Researcher: The target is a sigma-70-like protein from Luteibacter sp. OK325: MDEQNDSPDVVWAGLLVSLDQLPTDARVAFLLSEVFDMRVEDVAVLIRRDALRCRELVEQARTHIQSVRHEQKERGGTS

The starting binder is a nanobody, numbered sequentially along its chain: QVQLQESGGGLEQAGDSLRLSCAASGLHSSINEFGWFRQAPGKEREFVAYIFTFLGITYYTNSVKGRFTISRDNAKNTVYLQMNSLKPEDTAVYYCARGRFGADPETEEGYAYWGQGTQVTVSS

Predicted starting complex, target first:
Amino acid sequence: MDEQNDSPDVVWAGLLVSLDQLPTDARVAFLLSEVFDMRVEDVAVLIRRDALRCRELVEQARTHIQSVRHEQKERGGTS
Amino acid sequence: QVQLQESGGGLEQAGDSLRLSCAASGLHSSINEFGWFRQAPGKEREFVAYIFTFLGITYYTNSVKGRFTISRDNAKNTVYLQMNSLKPEDTAVYYCARGRFGADPETEEGYAYWGQGTQVTVSS
Repeated sequence: MDEQNDSPDVVWAGLLVSLDQLPTDARVAFLLSEVFDMRVEDVAVLIRRDALRCRELVEQARTHIQSVRHEQKERGGTS
Repeated sequence: QVQLQESGGGLEQAGDSLRLSCAASGLHSSINEFGWFRQAPGKEREFVAYIFTFLGITYYTNSVKGRFTISRDNAKNTVYLQMNSLKPEDTAVYYCARGRFGADPETEEGYAYWGQGTQVTVSS
């Protein structure tokens, strides 16, 4: 760990909370595409959505996770 | 399939700077974790630096902190290691690696894909 960043454990715990807050389809689309490195087209087939909708679900998840991460840093900064 | 290729290694004198590049291909994910490791002659490969831009995390082993900077260009799928104030102790083969999601970034087991390495030699 270094002095300039939150500890990895804190950051990863926040990510897990963020994933729990997502709707199931957005969470699944995000995990398959971003964590398991599947092409969005293949994810779309698995979750029975067209590719556009699948990309929207992944972006919904990304935006949510990053907004929670931003809130986490704001609270840590203001104590 | 994921492939990583390091470049930018060479012979430098102590106090010089050098930038290593790691070109990543075959990635579909936009939230990749990356690390740099190095292996000096006769030693085990050791952790140098880690980046996960999606969550805003970077950190470094103590011996390079303040001298080395890891960064990433998402548009080019390229990870960089800017090495300033080089010392003879930095002589090693440097490896880029793509991390497993959520694994310990300081261990080799935390990385699924590795480049072939690029030699950095720092003369005293």

Where do they meet?

Modeller: On a mostly helical surface. The binder's CDR1 lies along the target's Glu34 and Asp37, CDR2 reaches from Val11 to Arg69, and CDR3 sits by Trp12, Leu15 and Val35. Every structure and outcome here is computed, and none is measured. Each trial is compared with the parent, the best design so far, and mutations carry forward only if they improve on it.

Researcher: Would S30N tighten or loosen the grip on the target?

Modeller: Loosen it greatly, the predictions say. Ser30 in CDR1 hydrogen-bonds to the target's Glu34 and Arg62, and with asparagine no reliable complex emerges. The longer amide probably cannot fit where the small hydroxyl does.

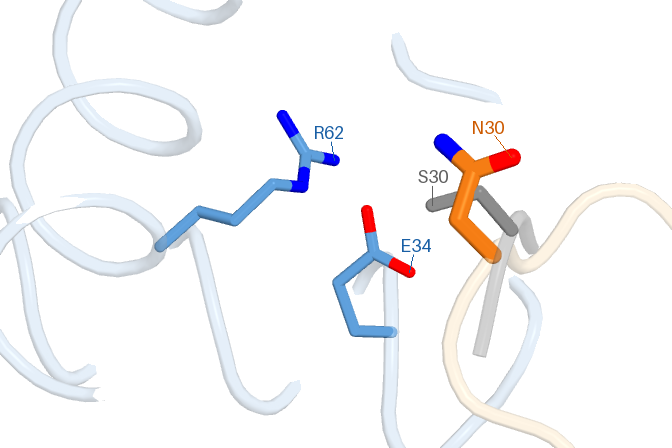
S30N beside Glu34 and Arg62, with the old side chain gray, the new one orange and target residues blue. In every panel, a dashed line is a polar contact in that particular model; the discussion ignores those that don't recur across predictions.

Researcher: I'm thinking about G56L. Worth it?

Modeller: Probably not; binding is predicted to fall sharply. Gly56 in CDR2 only grazes the target's Arg69, yet leucine leaves the binder's placement uncertain. The loop may need a backbone shape that glycine adopts most easily.

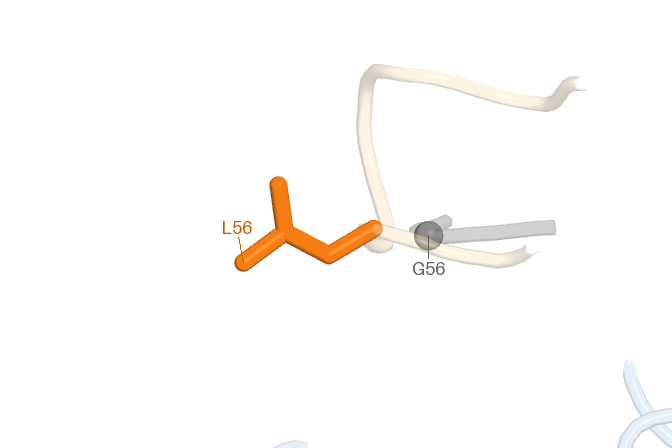
G56L, with no target residue near enough to draw.

Researcher: Is the binder worse than the parent after L55S/F101I?

Modeller: Yes, it is predicted to bind far worse. Leu55 in CDR2 rests against the target's Val11 and Trp12, and Phe101 in CDR3 against Trp12, Leu15 and Val35. The variant has no dependable binding mode. Both mutations remove nonpolar surface, so either could be responsible.

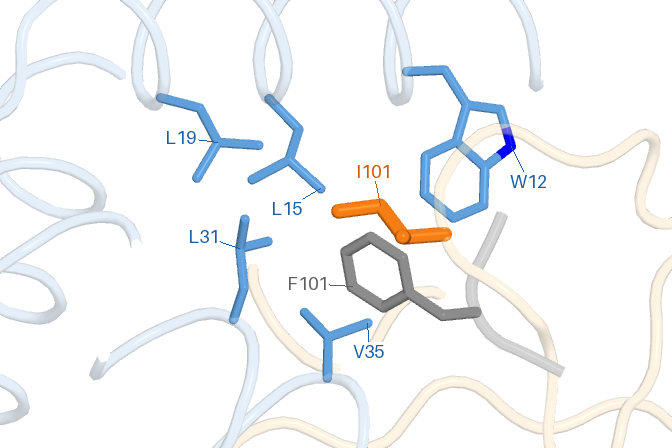
F101I among the target's Trp12, Leu15, Leu19, Leu31 and Val35.

Researcher: Would the F52V variant bind less well than the parent?

Modeller: Yes, much less well in the model. Phe52 in CDR2 leans on the target's Trp12, and with valine the docking becomes doubtful. Valine is presumably too short to replace that aromatic contact.

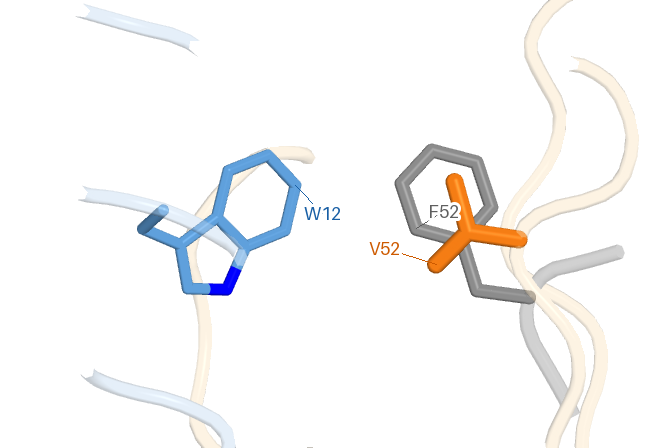
F52V next to the target's Trp12.

Researcher: Does L27R tighten or loosen the grip?

Modeller: It is predicted to loosen it severely. Leu27 in CDR1 only brushes the target's Asp37, and although arginine could in principle pair with that acid, no convincing complex forms. The contacts don't explain this; leucine may support the loop itself.

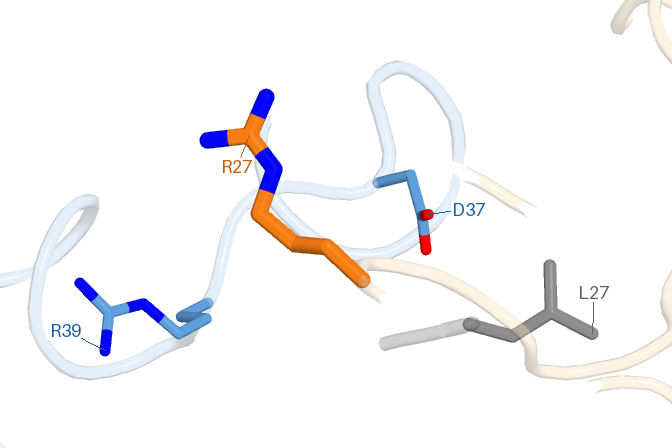
L27R laid onto the parent's pose, near the target's Asp37 and Arg39.

Researcher: Is G102A worth making?

Modeller: Probably, yes. A gain in binding is predicted. Gly102 in CDR3 hardly reaches the target's Trp12, whereas alanine sits against it, its methyl apparently filling spare room. The binder's Ile57 also gains contact with Trp12, while its Glu33 loses it, and its His28 and Ser29 give up some packing on the target's Met38 and Asp37. G102A joins the parent.

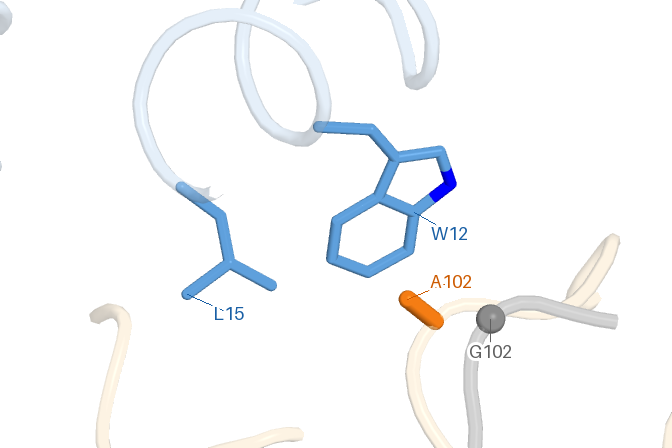
G102A near the target's Trp12 and Leu15.

Researcher: Is it a worse binder after G56D?

Modeller: Yes, far worse by prediction. The binder's Gly56 skims the target's Arg69 and Lys73, but aspartate yields no trustworthy pose despite those positive neighbours. As with leucine, losing glycine's backbone freedom may be the cost.

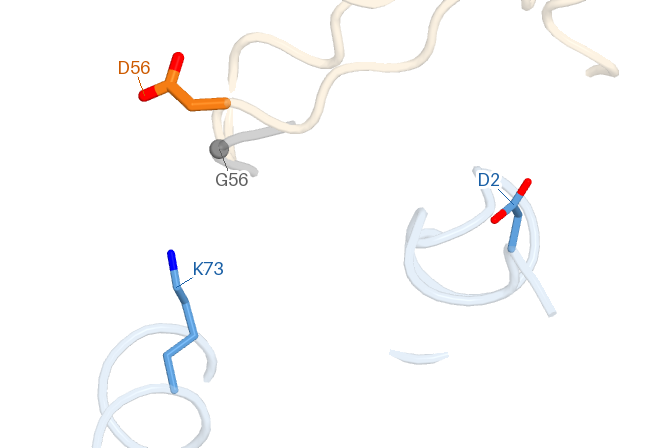
G56D with the target's Asp2 and Lys73.

Researcher: Would F54Y/G56S bind less well than the parent?

Modeller: Yes, a steep drop is expected. Phe54 in CDR2 nestles among the target's Phe30, Arg62, Ile65 and Gln66, and the variant has no clear placement. It adds a hydroxyl to that ring and also replaces the loop's glycine, so this trial cannot divide the blame.

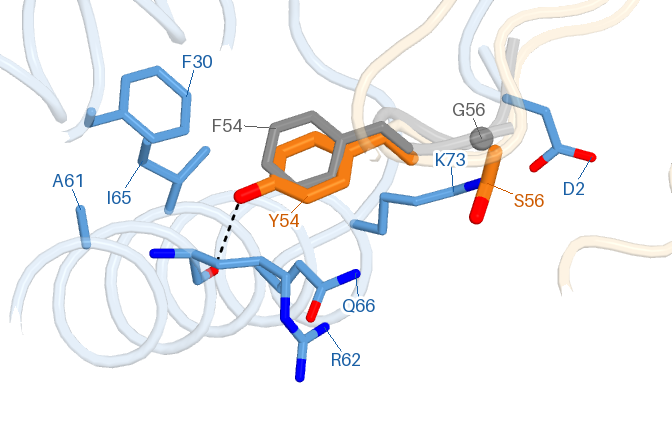
F54Y/G56S, with target residues including Phe30, Arg62, Ile65, Gln66 and Lys73.

Researcher: Would S29G/F52Y tighten or loosen the grip?

Modeller: Loosen it considerably, as modelled. The binder's Ser29 hydrogen-bonds to both the side chain and backbone of the target's Glu34, while Phe52 touches Trp12. No credible complex remains. Removing the serine hydroxyl could do that, as could adding one to the ring.

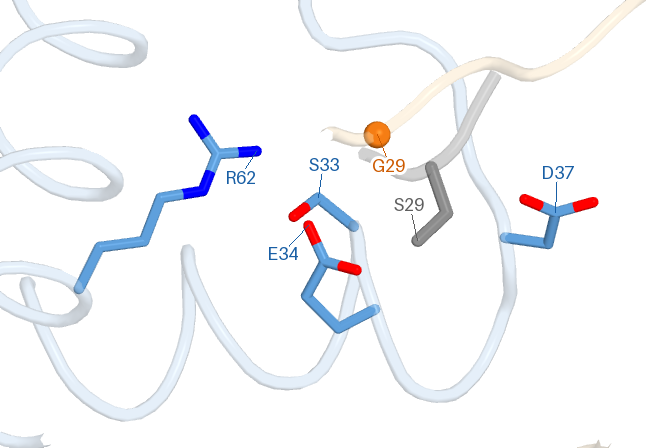
S29G by the target's Ser33, Glu34, Asp37 and Arg62.

Researcher: What about L27T/P105R? Worth it?

Modeller: Probably not; predicted binding falls a long way. Pro105 in CDR3 lies against the target's Pro8, Leu27 is at the edge by Asp37, and the variant's pose is unresolved. Arginine swaps a compact, rigid ring for a long charged chain, but threonine could also unsettle CDR1.

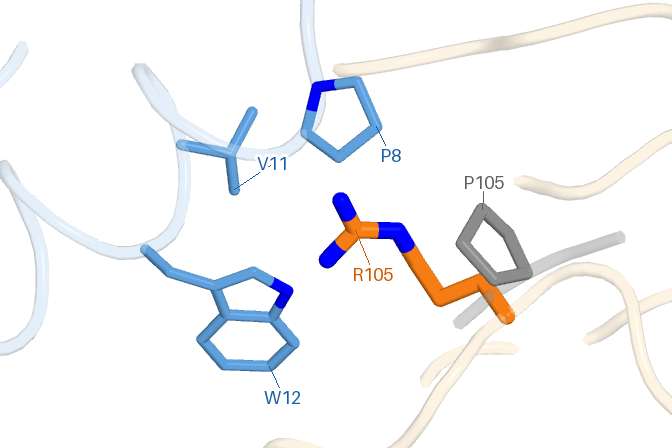
P105R near the target's Pro8, Val11 and Trp12.

Researcher: Is the binder worse after L27V/L55K?

Modeller: Yes, it is computed to bind far worse, and it finds no secure position. The binder's Leu55 contacts the target's Val11, Trp12 and Arg69, so lysine would bring positive charge to a greasy patch beside an arginine. Leu27 changes too, though, so neither mutation is isolated.

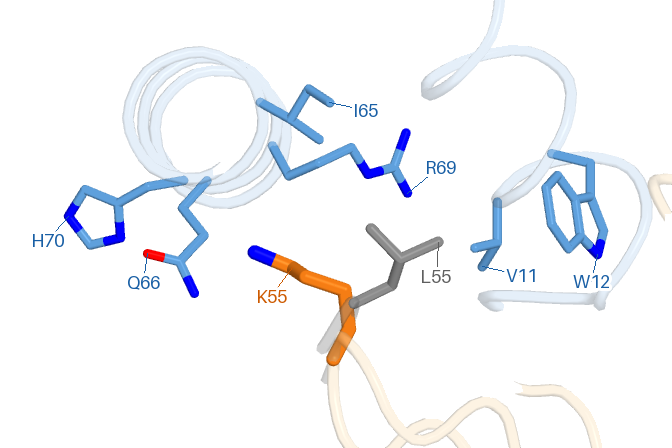
L55K amid target residues including Val11, Trp12 and Arg69.

Researcher: Would S30R/T58N bind less well?

Modeller: Yes, much less well, by prediction, with no reliable docking. Thr58 in CDR2 has no lasting target contact, whereas Ser30 bonds to the target's Glu34 and Arg62. Crowding at position 30 would fit the asparagine result, though T58N may contribute.

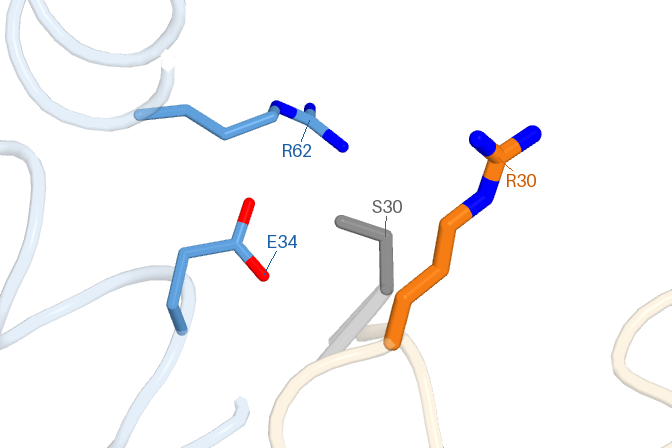
S30R beside the target's Glu34 and Arg62.

Researcher: Does A103D tighten or loosen the grip?

Modeller: A large loosening is predicted. Ala103 in CDR3 is just within reach of the target's Trp12, and aspartate leaves the complex ill-defined. A carboxylate may be costly to shield from water beside that ring.

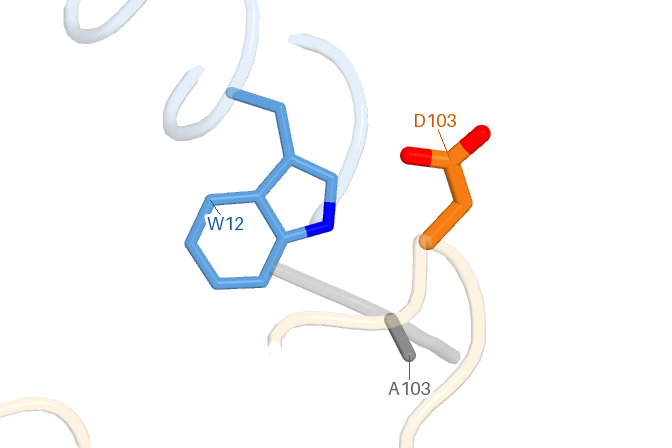
A103D laid onto the parent's pose, by the target's Trp12.

Researcher: I'm considering I57V. Worth it?

Modeller: Probably, yes; stronger binding is expected. Ile57 in CDR2 touches the target's Val11 and Trp12, and valine keeps only Val11. Meanwhile the backbone of the binder's Ala103 gains a hydrogen bond to Trp12, so trimming a methyl may let CDR3 settle better around the tryptophan. The parent now carries I57V and G102A.

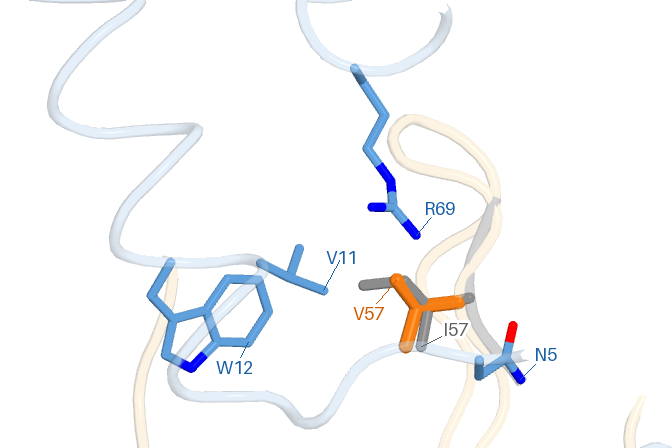
I57V with the target's Asn5, Val11, Trp12 and Arg69.

Researcher: Is the binder worse after F54Y alone?

Modeller: Yes, far worse in the prediction, even with Gly56 intact. The binder's Phe54 fits among the target's Phe30, Arg62, Ile65 and Gln66, but tyrosine gives no believable pose. That pocket seems to lack room or a partner for the hydroxyl.

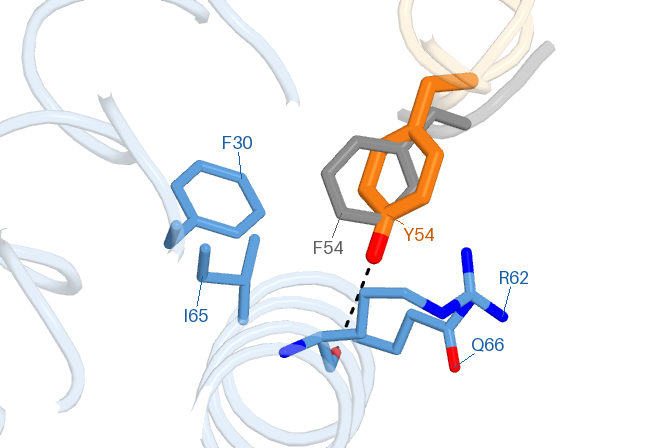
F54Y among the target's Phe30, Arg62, Ile65 and Gln66.

Researcher: Would I31S bind less well than the parent?

Modeller: Yes, it is predicted to bind less well. Ile31 in CDR1 presses against the target's Phe30 and Glu34. Serine hydrogen-bonds to Glu34 and Arg62 but gives up Phe30, and the binder's Ser30 loses a bond to Glu34. The new bonds apparently don't repay those losses.

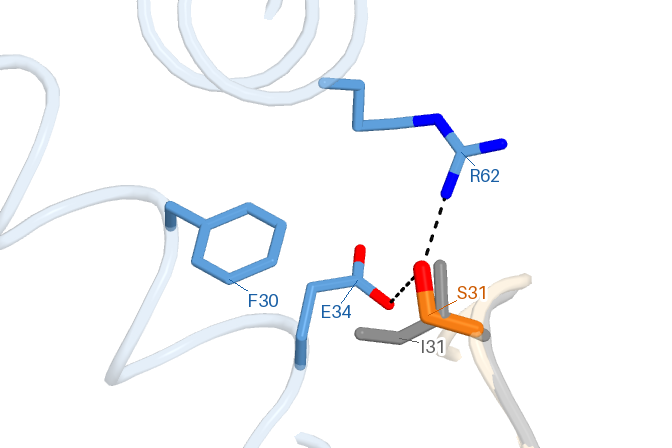
I31S near the target's Phe30, Glu34 and Arg62.

Researcher: Would I31S/A102F tighten or loosen the grip?

Modeller: Tighten it greatly, according to the model. The binder's Ser31 makes the same trade as before, while Phe102 extends beyond the target's Trp12 to Leu15 and Leu16, which alanine does not reach. Since I31S alone does worse on this parent, the gain likely comes from the ring covering that hydrophobic patch, though A102F is not tried without it.

Elsewhere the binder's Gly56 gains a backbone bond to the target's Lys73, and His28 and Glu33 recover their contacts with Met38 and Trp12. The binder's Tyr50 and Leu55 lose Trp12, and Ser30 loses its bond to Arg62. Both mutations carry forward.

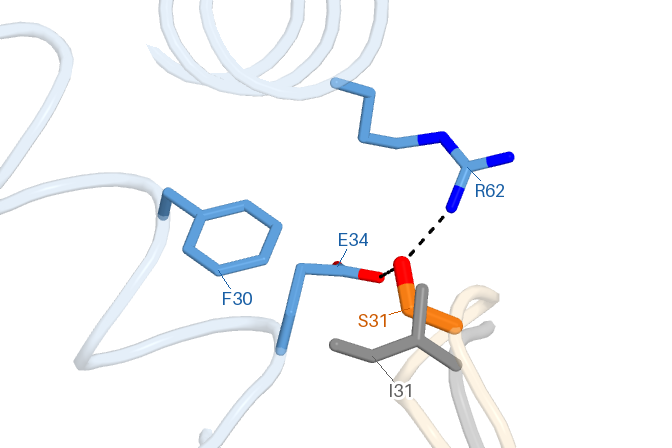
I31S, from the I31S/A102F variant, with the target's Phe30, Glu34 and Arg62.

Researcher: Is R98K worth making?

Modeller: Probably not; binding is predicted to fall. Arg98 in CDR3 lightly touches the target's Glu34 and Asp37, while lysine makes no persistent contact. The binder's Ser30 regains its bond to Arg62, but His28 loses Met38, and Glu33 and Phe101 lose Trp12. Arginine's longer reach may help hold the loops in place.

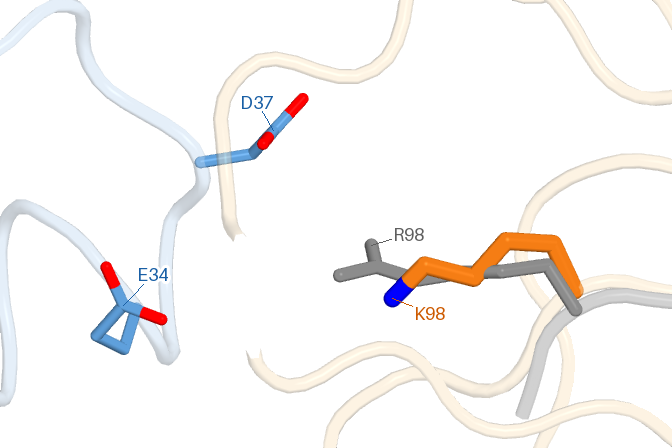
R98K near the target's Glu34 and Asp37.

Researcher: Which design comes out best overall?

Modeller: The one carrying I31S/I57V/G102F relative to the start, with a confidently modelled interface and far stronger predicted binding: QVQLQESGGGLEQAGDSLRLSCAASGLHSSSNEFGWFRQAPGKEREFVAYIFTFLGVTYYTNSVKGRFTISRDNAKNTVYLQMNSLKPEDTAVYYCARGRFFADPETEEGYAYWGQGTQVTVSS

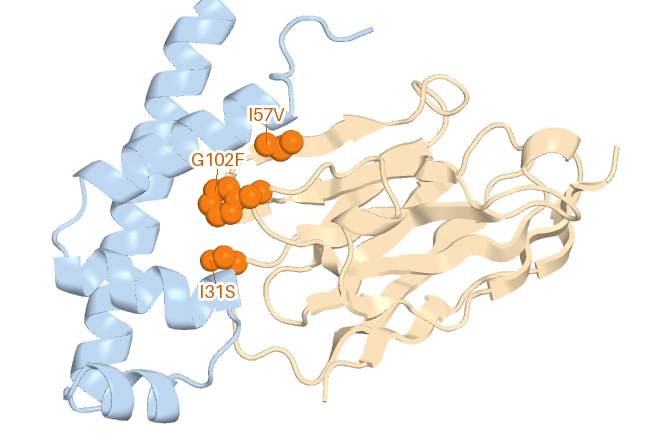
The final complex, with the target pale blue, the binder pale orange and the changed side chains as orange spheres.

Researcher: So what does this target want from a binder?

Modeller: The predictions favor hydrophobic cover around the target's Trp12, Leu15 and Leu16, supplied by the binder's Phe52, Phe101 and especially Phe102. Beside the target's Val11 they favor valine over isoleucine at binder position 57, with Leu55 retained. The pocket by the target's Phe30 and Ile65 suits phenylalanine at binder position 54.

Around the target's Glu34 and Arg62 they favor small hydrogen-bonding side chains, the binder's Ser29 and Ser30, with Ser31 supported only alongside Phe102. The binder's His28 covers the target's loop from Asp37 to Arg39.

They disfavor enlarging the binder's Ser30, shrinking Phe52, adding a hydroxyl to Phe54 or putting an acid at 103. They also favor keeping its Leu27, Gly56 and Arg98, where even slight contact with the target does not make a residue safe to change.